Researcher: The target is a protein containing a JAB1/MPN/MOV34 metalloenzyme domain. Its site combines helices bearing aromatic side chains with loops carrying several charged ones.

Target sequence: MTNIATWVLKAVPGDCKSTIGHVVIESSTYNGVWKEIDQDKNMVIVGWYHSHPNIGIFLSGTDKRNMRLYHYKPYQIAIVIDPIQNLRGTFGWQNGKLKRLGDRSIIFGGDYKKYFHGNRKYGDKFSWENENIILKKVYISKDAVNTMEDHTRQGIPYEVGGLLIGRPSIIENEQ

Starting nanobody: EVQLVESGGGVVQPGGSLRLSCVASRIIVSDNLMAWYRQTPGNQRDWLATIFPPGKKFYADSVKGRFTVSRDNAKNTVYLQMNSLRPEDTALYYCRDDNNAYWGQGTLVTVSS

Here is the predicted structure of the unmutated complex.
Amino acid sequence: MTNIATWVLKAVPGDCKSTIGHVVIESSTYNGVWKEIDQDKNMVIVGWYHSHPNIGIFLSGTDKRNMRLYHYKPYQIAIVIDPIQNLRGTFGWQNGKLKRLGDRSIIFGGDYKKYFHGNRKYGDKFSWENENIILKKVYISKDAVNTMEDHTRQGIPYEVGGLLIGRPSIIENEQ
Amino acid sequence: EVQLVESGGGVVQPGGSLRLSCVASRIIVSDNLMAWYRQTPGNQRDWLATIFPPGKKFYADSVKGRFTVSRDNAKNTVYLQMNSLRPEDTALYYCRDDNNAYWGQGTLVTVSS
Repeated sequence: MTNIATWVLKAVPGDCKSTIGHVVIESSTYNGVWKEIDQDKNMVIVGWYHSHPNIGIFLSGTDKRNMRLYHYKPYQIAIVIDPIQNLRGTFGWQNGKLKRLGDRSIIFGGDYKKYFHGNRKYGDKFSWENENIILKKVYISKDAVNTMEDHTRQGIPYEVGGLLIGRPSIIENEQ
Repeated sequence: EVQLVESGGGVVQPGGSLRLSCVASRIIVSDNLMAWYRQTPGNQRDWLATIFPPGKKFYADSVKGRFTVSRDNAKNTVYLQMNSLRPEDTALYYCRDDNNAYWGQGTLVTVSS
């Protein structure tokens, strides 16, 4: 049993032609994401976000299928935002099953550059098996939160979404 | 340790074709988001193409229609078929595991008359 954390550094809004439930869809969106990743070559796509204006926090059947097909690594998450009810929730993989994470698992802020100093390699050689890995913590940068909230608010009444980039890490005892 | 080894680069004339290979070890290419990038001296790397585990593919506009990403799961290898090559395609080409942030060392493609 391995405990991990997911660090969300940036949120990349989908372009105006991207639609709900399929936020990983336009080549222009991926090109924008890869350009952000090129500035920090250790970053990966750690998940996606989308909005549910005035319908609350849940994953639809379509959202769950999107997770299984495109966000299947144990460190990958979905953030759902209801910009009308001012609610948000984070969903992740718990021992191979997709579950909503408790609020105490979600930490805003943190200095990921300081944490990842010295070329830490988390998950190298590791086959990210969903059944033996527990996602314990999600660290979300202030920039990512602000981007998602601004984007989803400006998208009312429509569902909008985007991609999350950052890094996974293995939780050590001294953490 | 994960290793990605690119090969297939070389010198070709404009309009020519090349097929790049990226042989992976200690990861399974069909389980990971695999991508191709290129870099010219003094510039940042440019994303070119991505293949997802289910097989869905994405391309940068600059190469769409000319380049094709594919993989051979039995050989644990990702390919970039490059057709209609132009002098501006001259670059060092990299394979990346976009789930684990591992880069290959690159293979040089030179397109010149």

Modeller: Every structure and binding outcome here comes from computation, with nothing measured. Numbering runs sequentially along each chain, rather than by an antibody scheme.

Researcher: The opening round is N32F+D98N+Y102N. In the binder's CDR1, N32 hydrogen-bonds to target K73; in CDR3, D98 rests against target W34 and Y102 bonds to the target backbone at D124. Is this variant predicted to be a poorer binder?

Modeller: Yes, far poorer. No reliable pose emerges, so contacts cannot tell us which change is responsible.

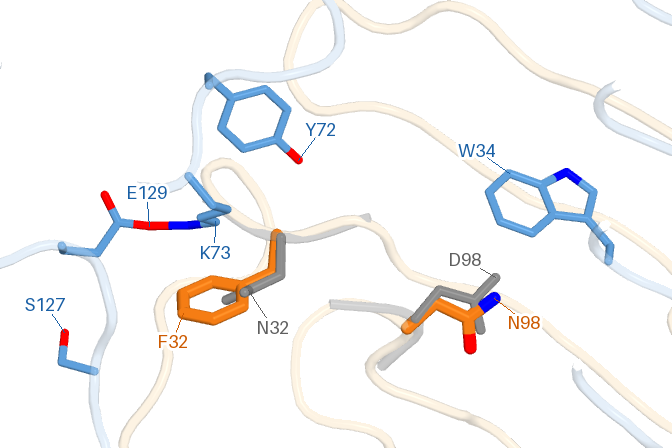
N32F and D98N, with old side chains gray and new ones orange, near target W34, Y72 and K73 in blue. Throughout, dashed lines are the polar contacts of just the one model drawn; only those that persist from model to model count as bonds in the text.

Researcher: Binder L33, in CDR1, only grazes target W34, I45 and Y72. Does L33A make a better binder in the predictions?

Modeller: Yes, it does, and it becomes the incumbent. The A33 backbone hydrogen-bonds to target Y72, and binder N99 now leans on that tyrosine. The smaller side chain may let the loops settle closer.

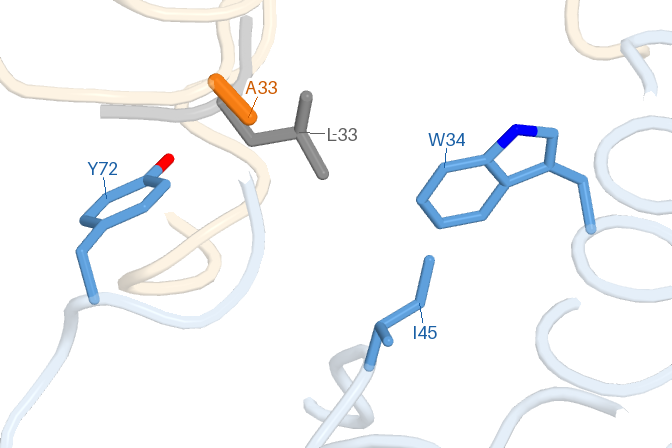
L33A beside target W34, I45 and Y72.

Researcher: Binder I27 in CDR1 skims target F126, N32 bonds to target K73, and N100 in CDR3 brushes target V44, Y122 and W128. Might I27M+N32Q+N100Y be expected to bind more poorly?

Modeller: Yes, much poorer binding is expected. The variant cannot be placed with confidence, leaving the cause open.

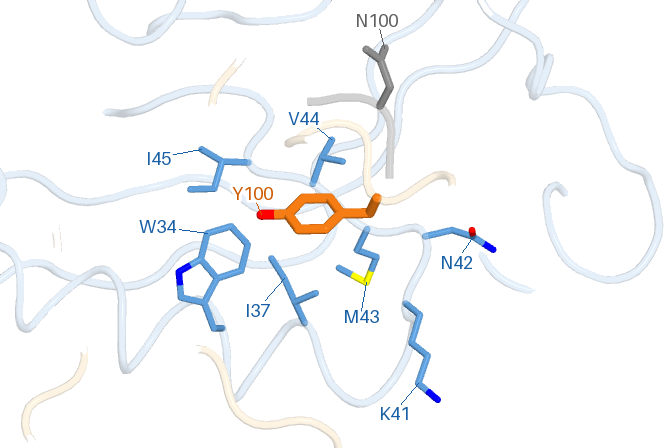
N100Y, laid onto the earlier design's pose, near target W34, M43 and V44.

Researcher: Binder N32 bonds to target K73, while CDR3's R96 bonds to the target backbone at K41 and M43, and Y102 at D124. Estimate whether N32G+R96K+Y102L improves, impairs or maintains binding.

Modeller: It likely impairs it severely. Replacing these hydrogen-bonding side chains together may cost too much, though there is no dependable pose to check.

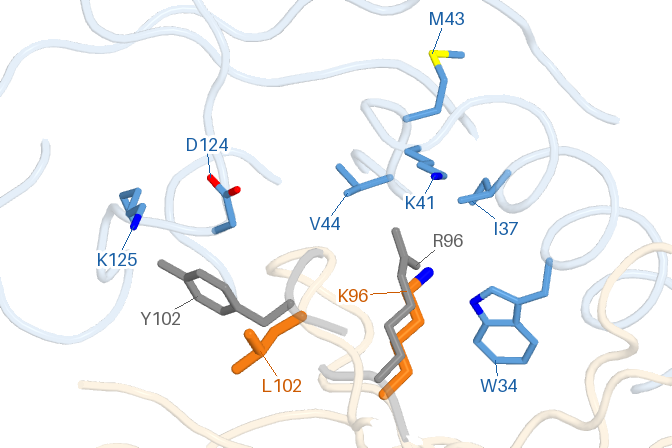
R96K and Y102L near target K41, M43 and D124.

Researcher: Label N32M+A33W+D98Y as gain, loss or neutral. The old residues contact target K73, Y72 and W34, respectively.

Modeller: A large predicted loss, with no trustworthy pose. The big new rings could crowd the interface, but that is conjecture.

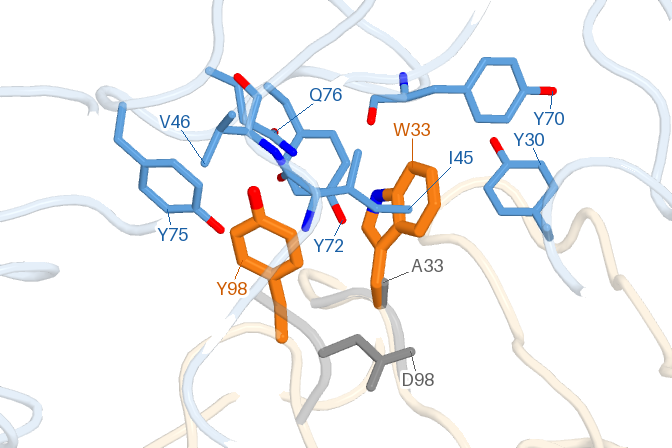
D98Y and A33W, laid onto the earlier design's pose, near target Y30, I45 and Y72.

Researcher: Binder A33 bonds to target Y72, P54 in CDR2 sits against target L69 and Y70, and Y102 bonds to target D124. Is A33L+P54S+Y102F modelled as a poorer binder than the incumbent?

Modeller: Yes, poorer. L33 keeps the backbone bond, so that bond does not require alanine. S54 and F102 hardly reach their partners, suggesting that the proline ring, the tyrosine hydroxyl or both are missed.

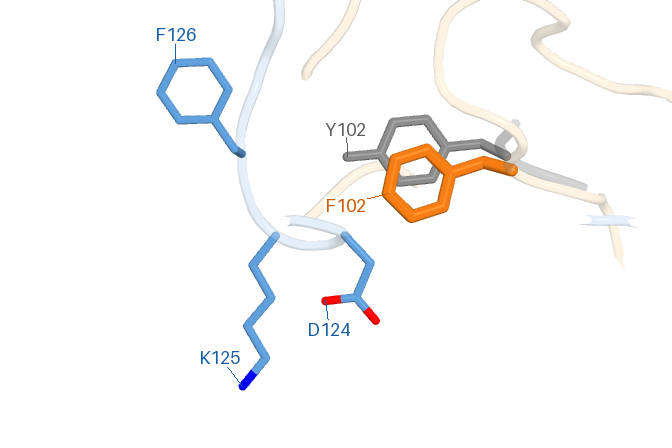
Y102F beside target D124, K125 and F126.

Researcher: In CDR2, F52 lies against target Y30 and Y70, and P53 against target Y72; CDR3's A101 meets target N42. Does F52L+P53M+A101Y make a better binder?

Modeller: No, a far worse one is predicted. Without a credible pose, the contacts offer no explanation.

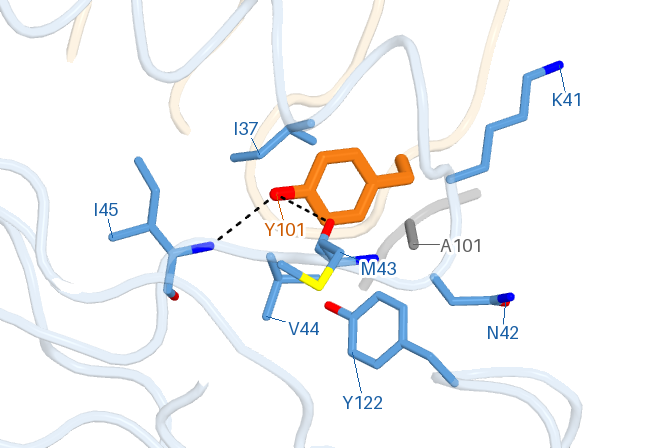
A101Y near target K41, N42 and Y122.

Researcher: F52L+P53M+D98L pairs those same CDR2 changes with replacing binder D98, which touches target W34. Might it be expected to bind more poorly?

Modeller: Yes, poorer binding is expected. L52 adds contact with target W34, M53 with target Y70, and L98 with target I37. However, the binder shifts and its A33 loses the bond to target Y72, so the extra nonpolar contact may come at the expense of fit.

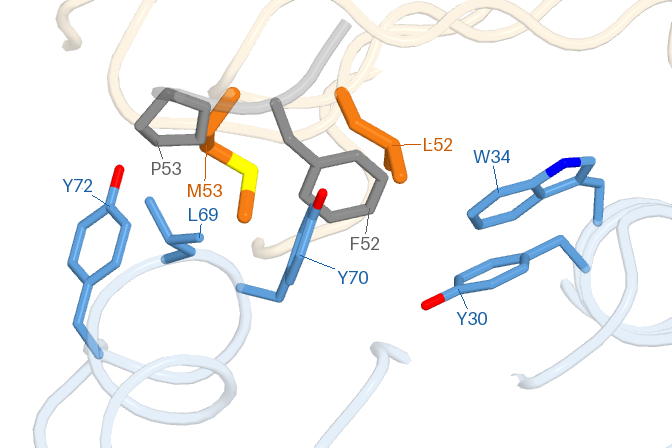
F52L and P53M among target Y30, W34, Y70 and Y72.

Researcher: Estimate whether D98Q alone, at that position against target W34, improves, impairs or maintains binding.

Modeller: It likely impairs it. Glutamine still meets W34, but binder N99 stops leaning on target Y72, and binder Y102 lets go of target D124. A longer, neutral side chain may unsettle CDR3.

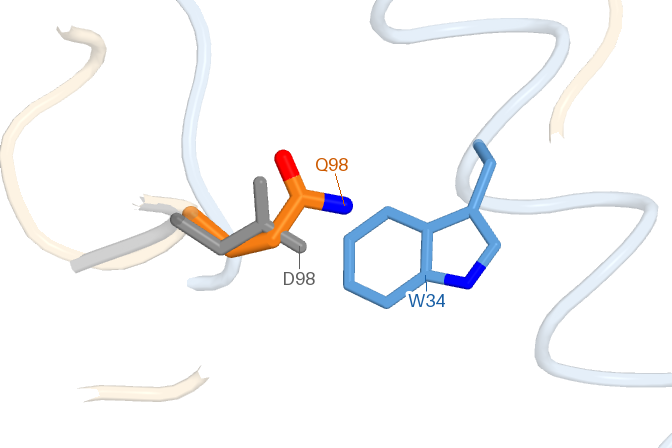
D98Q beside target W34.

Researcher: The backbone of CDR1's D31 bonds to target K73. CDR2's F58 covers target S27 and Y30. CDR3's N99 bonds to target Y72 and Y75 and lies against K73. Label D31L+F58L+N99D as gain, loss or neutral.

Modeller: A large predicted gain, making this the incumbent. L31 makes only glancing contacts, L58 spans target I25, E26, S27 and Y30, and D99 keeps the asparagine's contacts. Binder R45 also no longer sits near the like charge of target K41. Leucine may fit its patch better, and aspartate may complement the positive K73, but no change can be credited alone.

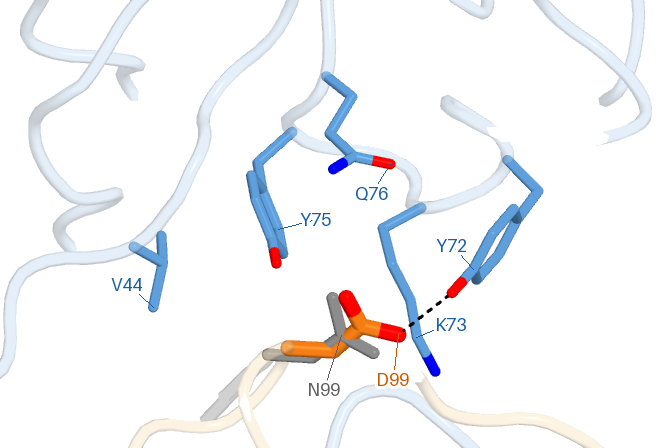
N99D among target Y72, K73 and Y75.

Researcher: Binder I27 now grazes target E129, P54 rests on target L69 and Y70, and Y102 lies along target K125 and F126, bonding to the latter's backbone. Is I27F+P54F+Y102G predicted to be a poorer binder?

Modeller: Yes, far poorer. F27 reaches target K125, but F54 keeps only L69 and G102 has no stable partner. The binder moves, and its F52 leaves target I25 and Y30. New salt bridges elsewhere apparently cannot repay the lost packing.

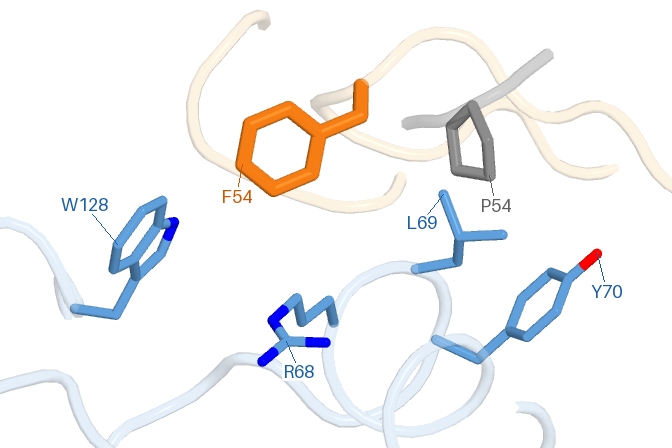
P54F near target L69 and Y70.

Researcher: In this incumbent, D98 hydrogen-bonds to target Y30. Does D98L make a better binder?

Modeller: No, a much worse one in the predictions. Leucine touches target W34 but cannot form that bond, and binder F52 and P54 lose target I25 and Y70, respectively. Given glutamine's earlier result, this position seems to prefer a short acidic side chain.

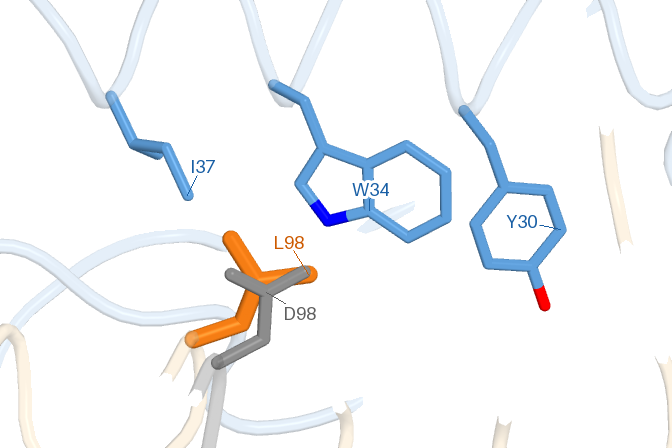
D98L among target Y30, W34 and I37.

Researcher: Binder R96 bonds to the backbone of target M43. Might R96K be expected to bind more poorly?

Modeller: Yes, far poorer binding is expected. Lysine merely brushes target I37, and the binder repositions. The charge is preserved, so arginine's reach and hydrogen-bonding geometry probably matter.

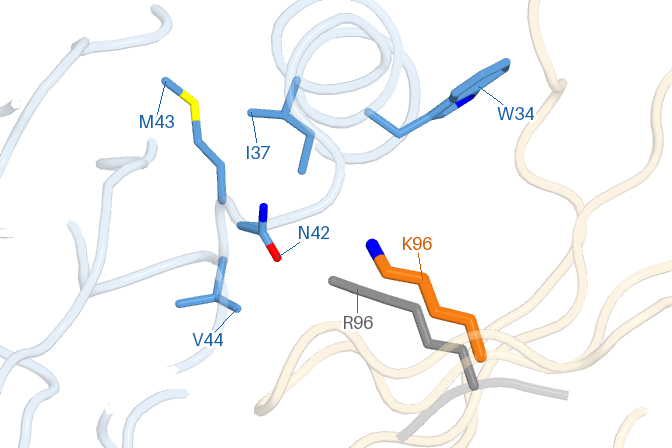
R96K near target I37 and M43.

Researcher: Within CDR2, T50 touches target Y30, P54 target L69 and Y70, and L58 target I25 through S27 plus Y30. Estimate whether T50W+P54W+L58K improves, impairs or maintains binding.

Modeller: It likely impairs it greatly. In an altered pose, W50 meets target Y30 and I45, W54 retains only L69, and K58 leaves its patch for target Y70. Added bulk and charge may together displace the loop.

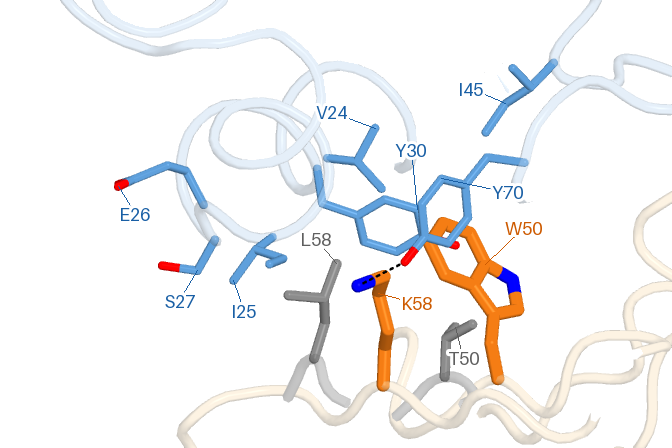
L58K and T50W near target I25, Y30, I45 and Y70.

Researcher: Label I27R+P54M+A101F as gain, loss or neutral. Binder I27 skims target E129, P54 contacts target L69 and Y70, and A101 meets target N42.

Modeller: A large computed loss. R27 finds no lasting partner, M54 keeps only L69, and F101 adds target K41, while binder Y102 loses target F126. The new ring may dislodge its neighbor, though its effect is not isolated.

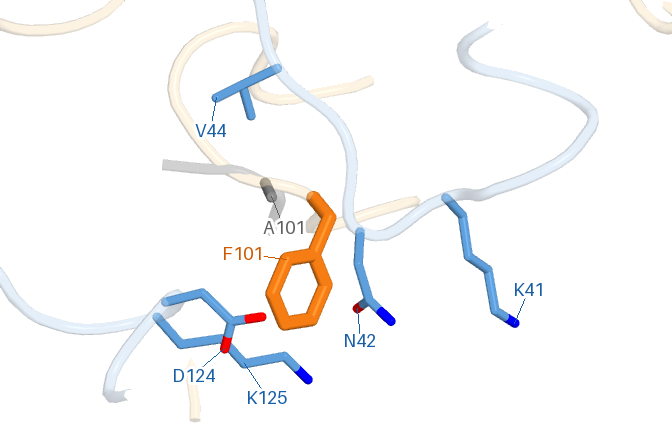
A101F near target K41, N42 and K125.

Researcher: Binder L58 lies across target I25, E26, S27 and Y30. Is L58Y predicted to be a poorer binder than the incumbent?

Modeller: Yes, much poorer. Tyrosine keeps only I25 and E26; binder Q44 also loses its packing against target Q39, and binder Y102 its bond to target F126. The rigid, hydroxyl-bearing ring probably fits this patch less well than leucine.

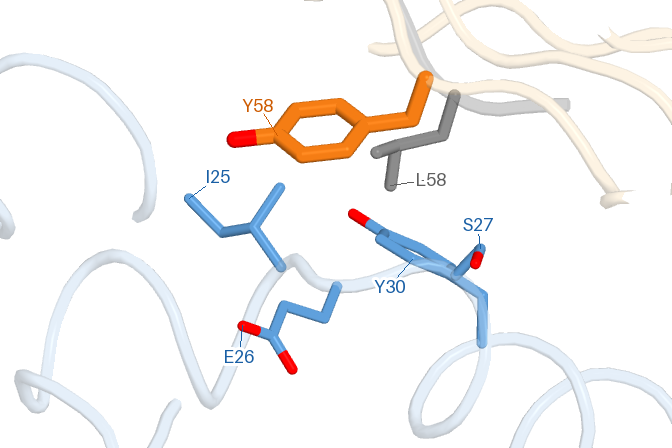
L58Y beside target I25, E26, S27 and Y30.

Researcher: Which design comes out best overall?

Modeller: The one carrying D31L+L33A+F58L+N99D. It is predicted to bind far better than the start, with moderate confidence in its interface.

Final sequence: EVQLVESGGGVVQPGGSLRLSCVASRIIVSLNAMAWYRQTPGNQRDWLATIFPPGKKLYADSVKGRFTVSRDNAKNTVYLQMNSLRPEDTALYYCRDDDNAYWGQGTLVTVSS

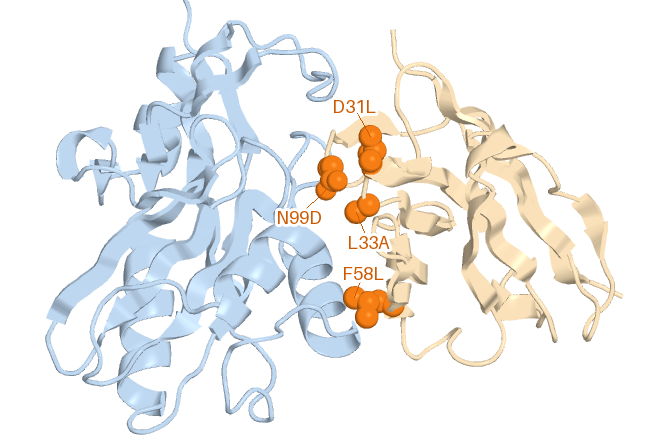
The whole final complex, with the target pale blue, the binder pale orange and side chains differing from the start as orange spheres.

Researcher: What does this target want from a binder?

Modeller: The predictions favor closely fitted nonpolar packing: binder W47, in the framework, against target Y30, N31 and W34; F52, P53 and P54 around target L69, Y70 and Y72; and leucine at binder position 58 across target I25 through S27 and Y30. A small residue at binder position 33 helps beside target Y72.

They also favor precise hydrogen bonds from CDR3: R96 to the target M43 backbone, D98 to target Y30, D99 to target Y72, and Y102 to the target F126 backbone. Single changes support binder A33, L58, R96 and D98. The case for L31, N32, F52, the prolines, D99 and Y102 rests on combined changes, and W47 is never varied.

The predictions argue against lysine at binder position 96, glutamine or leucine at 98, and tyrosine at 58. Less certainly, they discourage replacing N32 or adding bulk at 54 and 101. Judge each new contact by what it displaces elsewhere.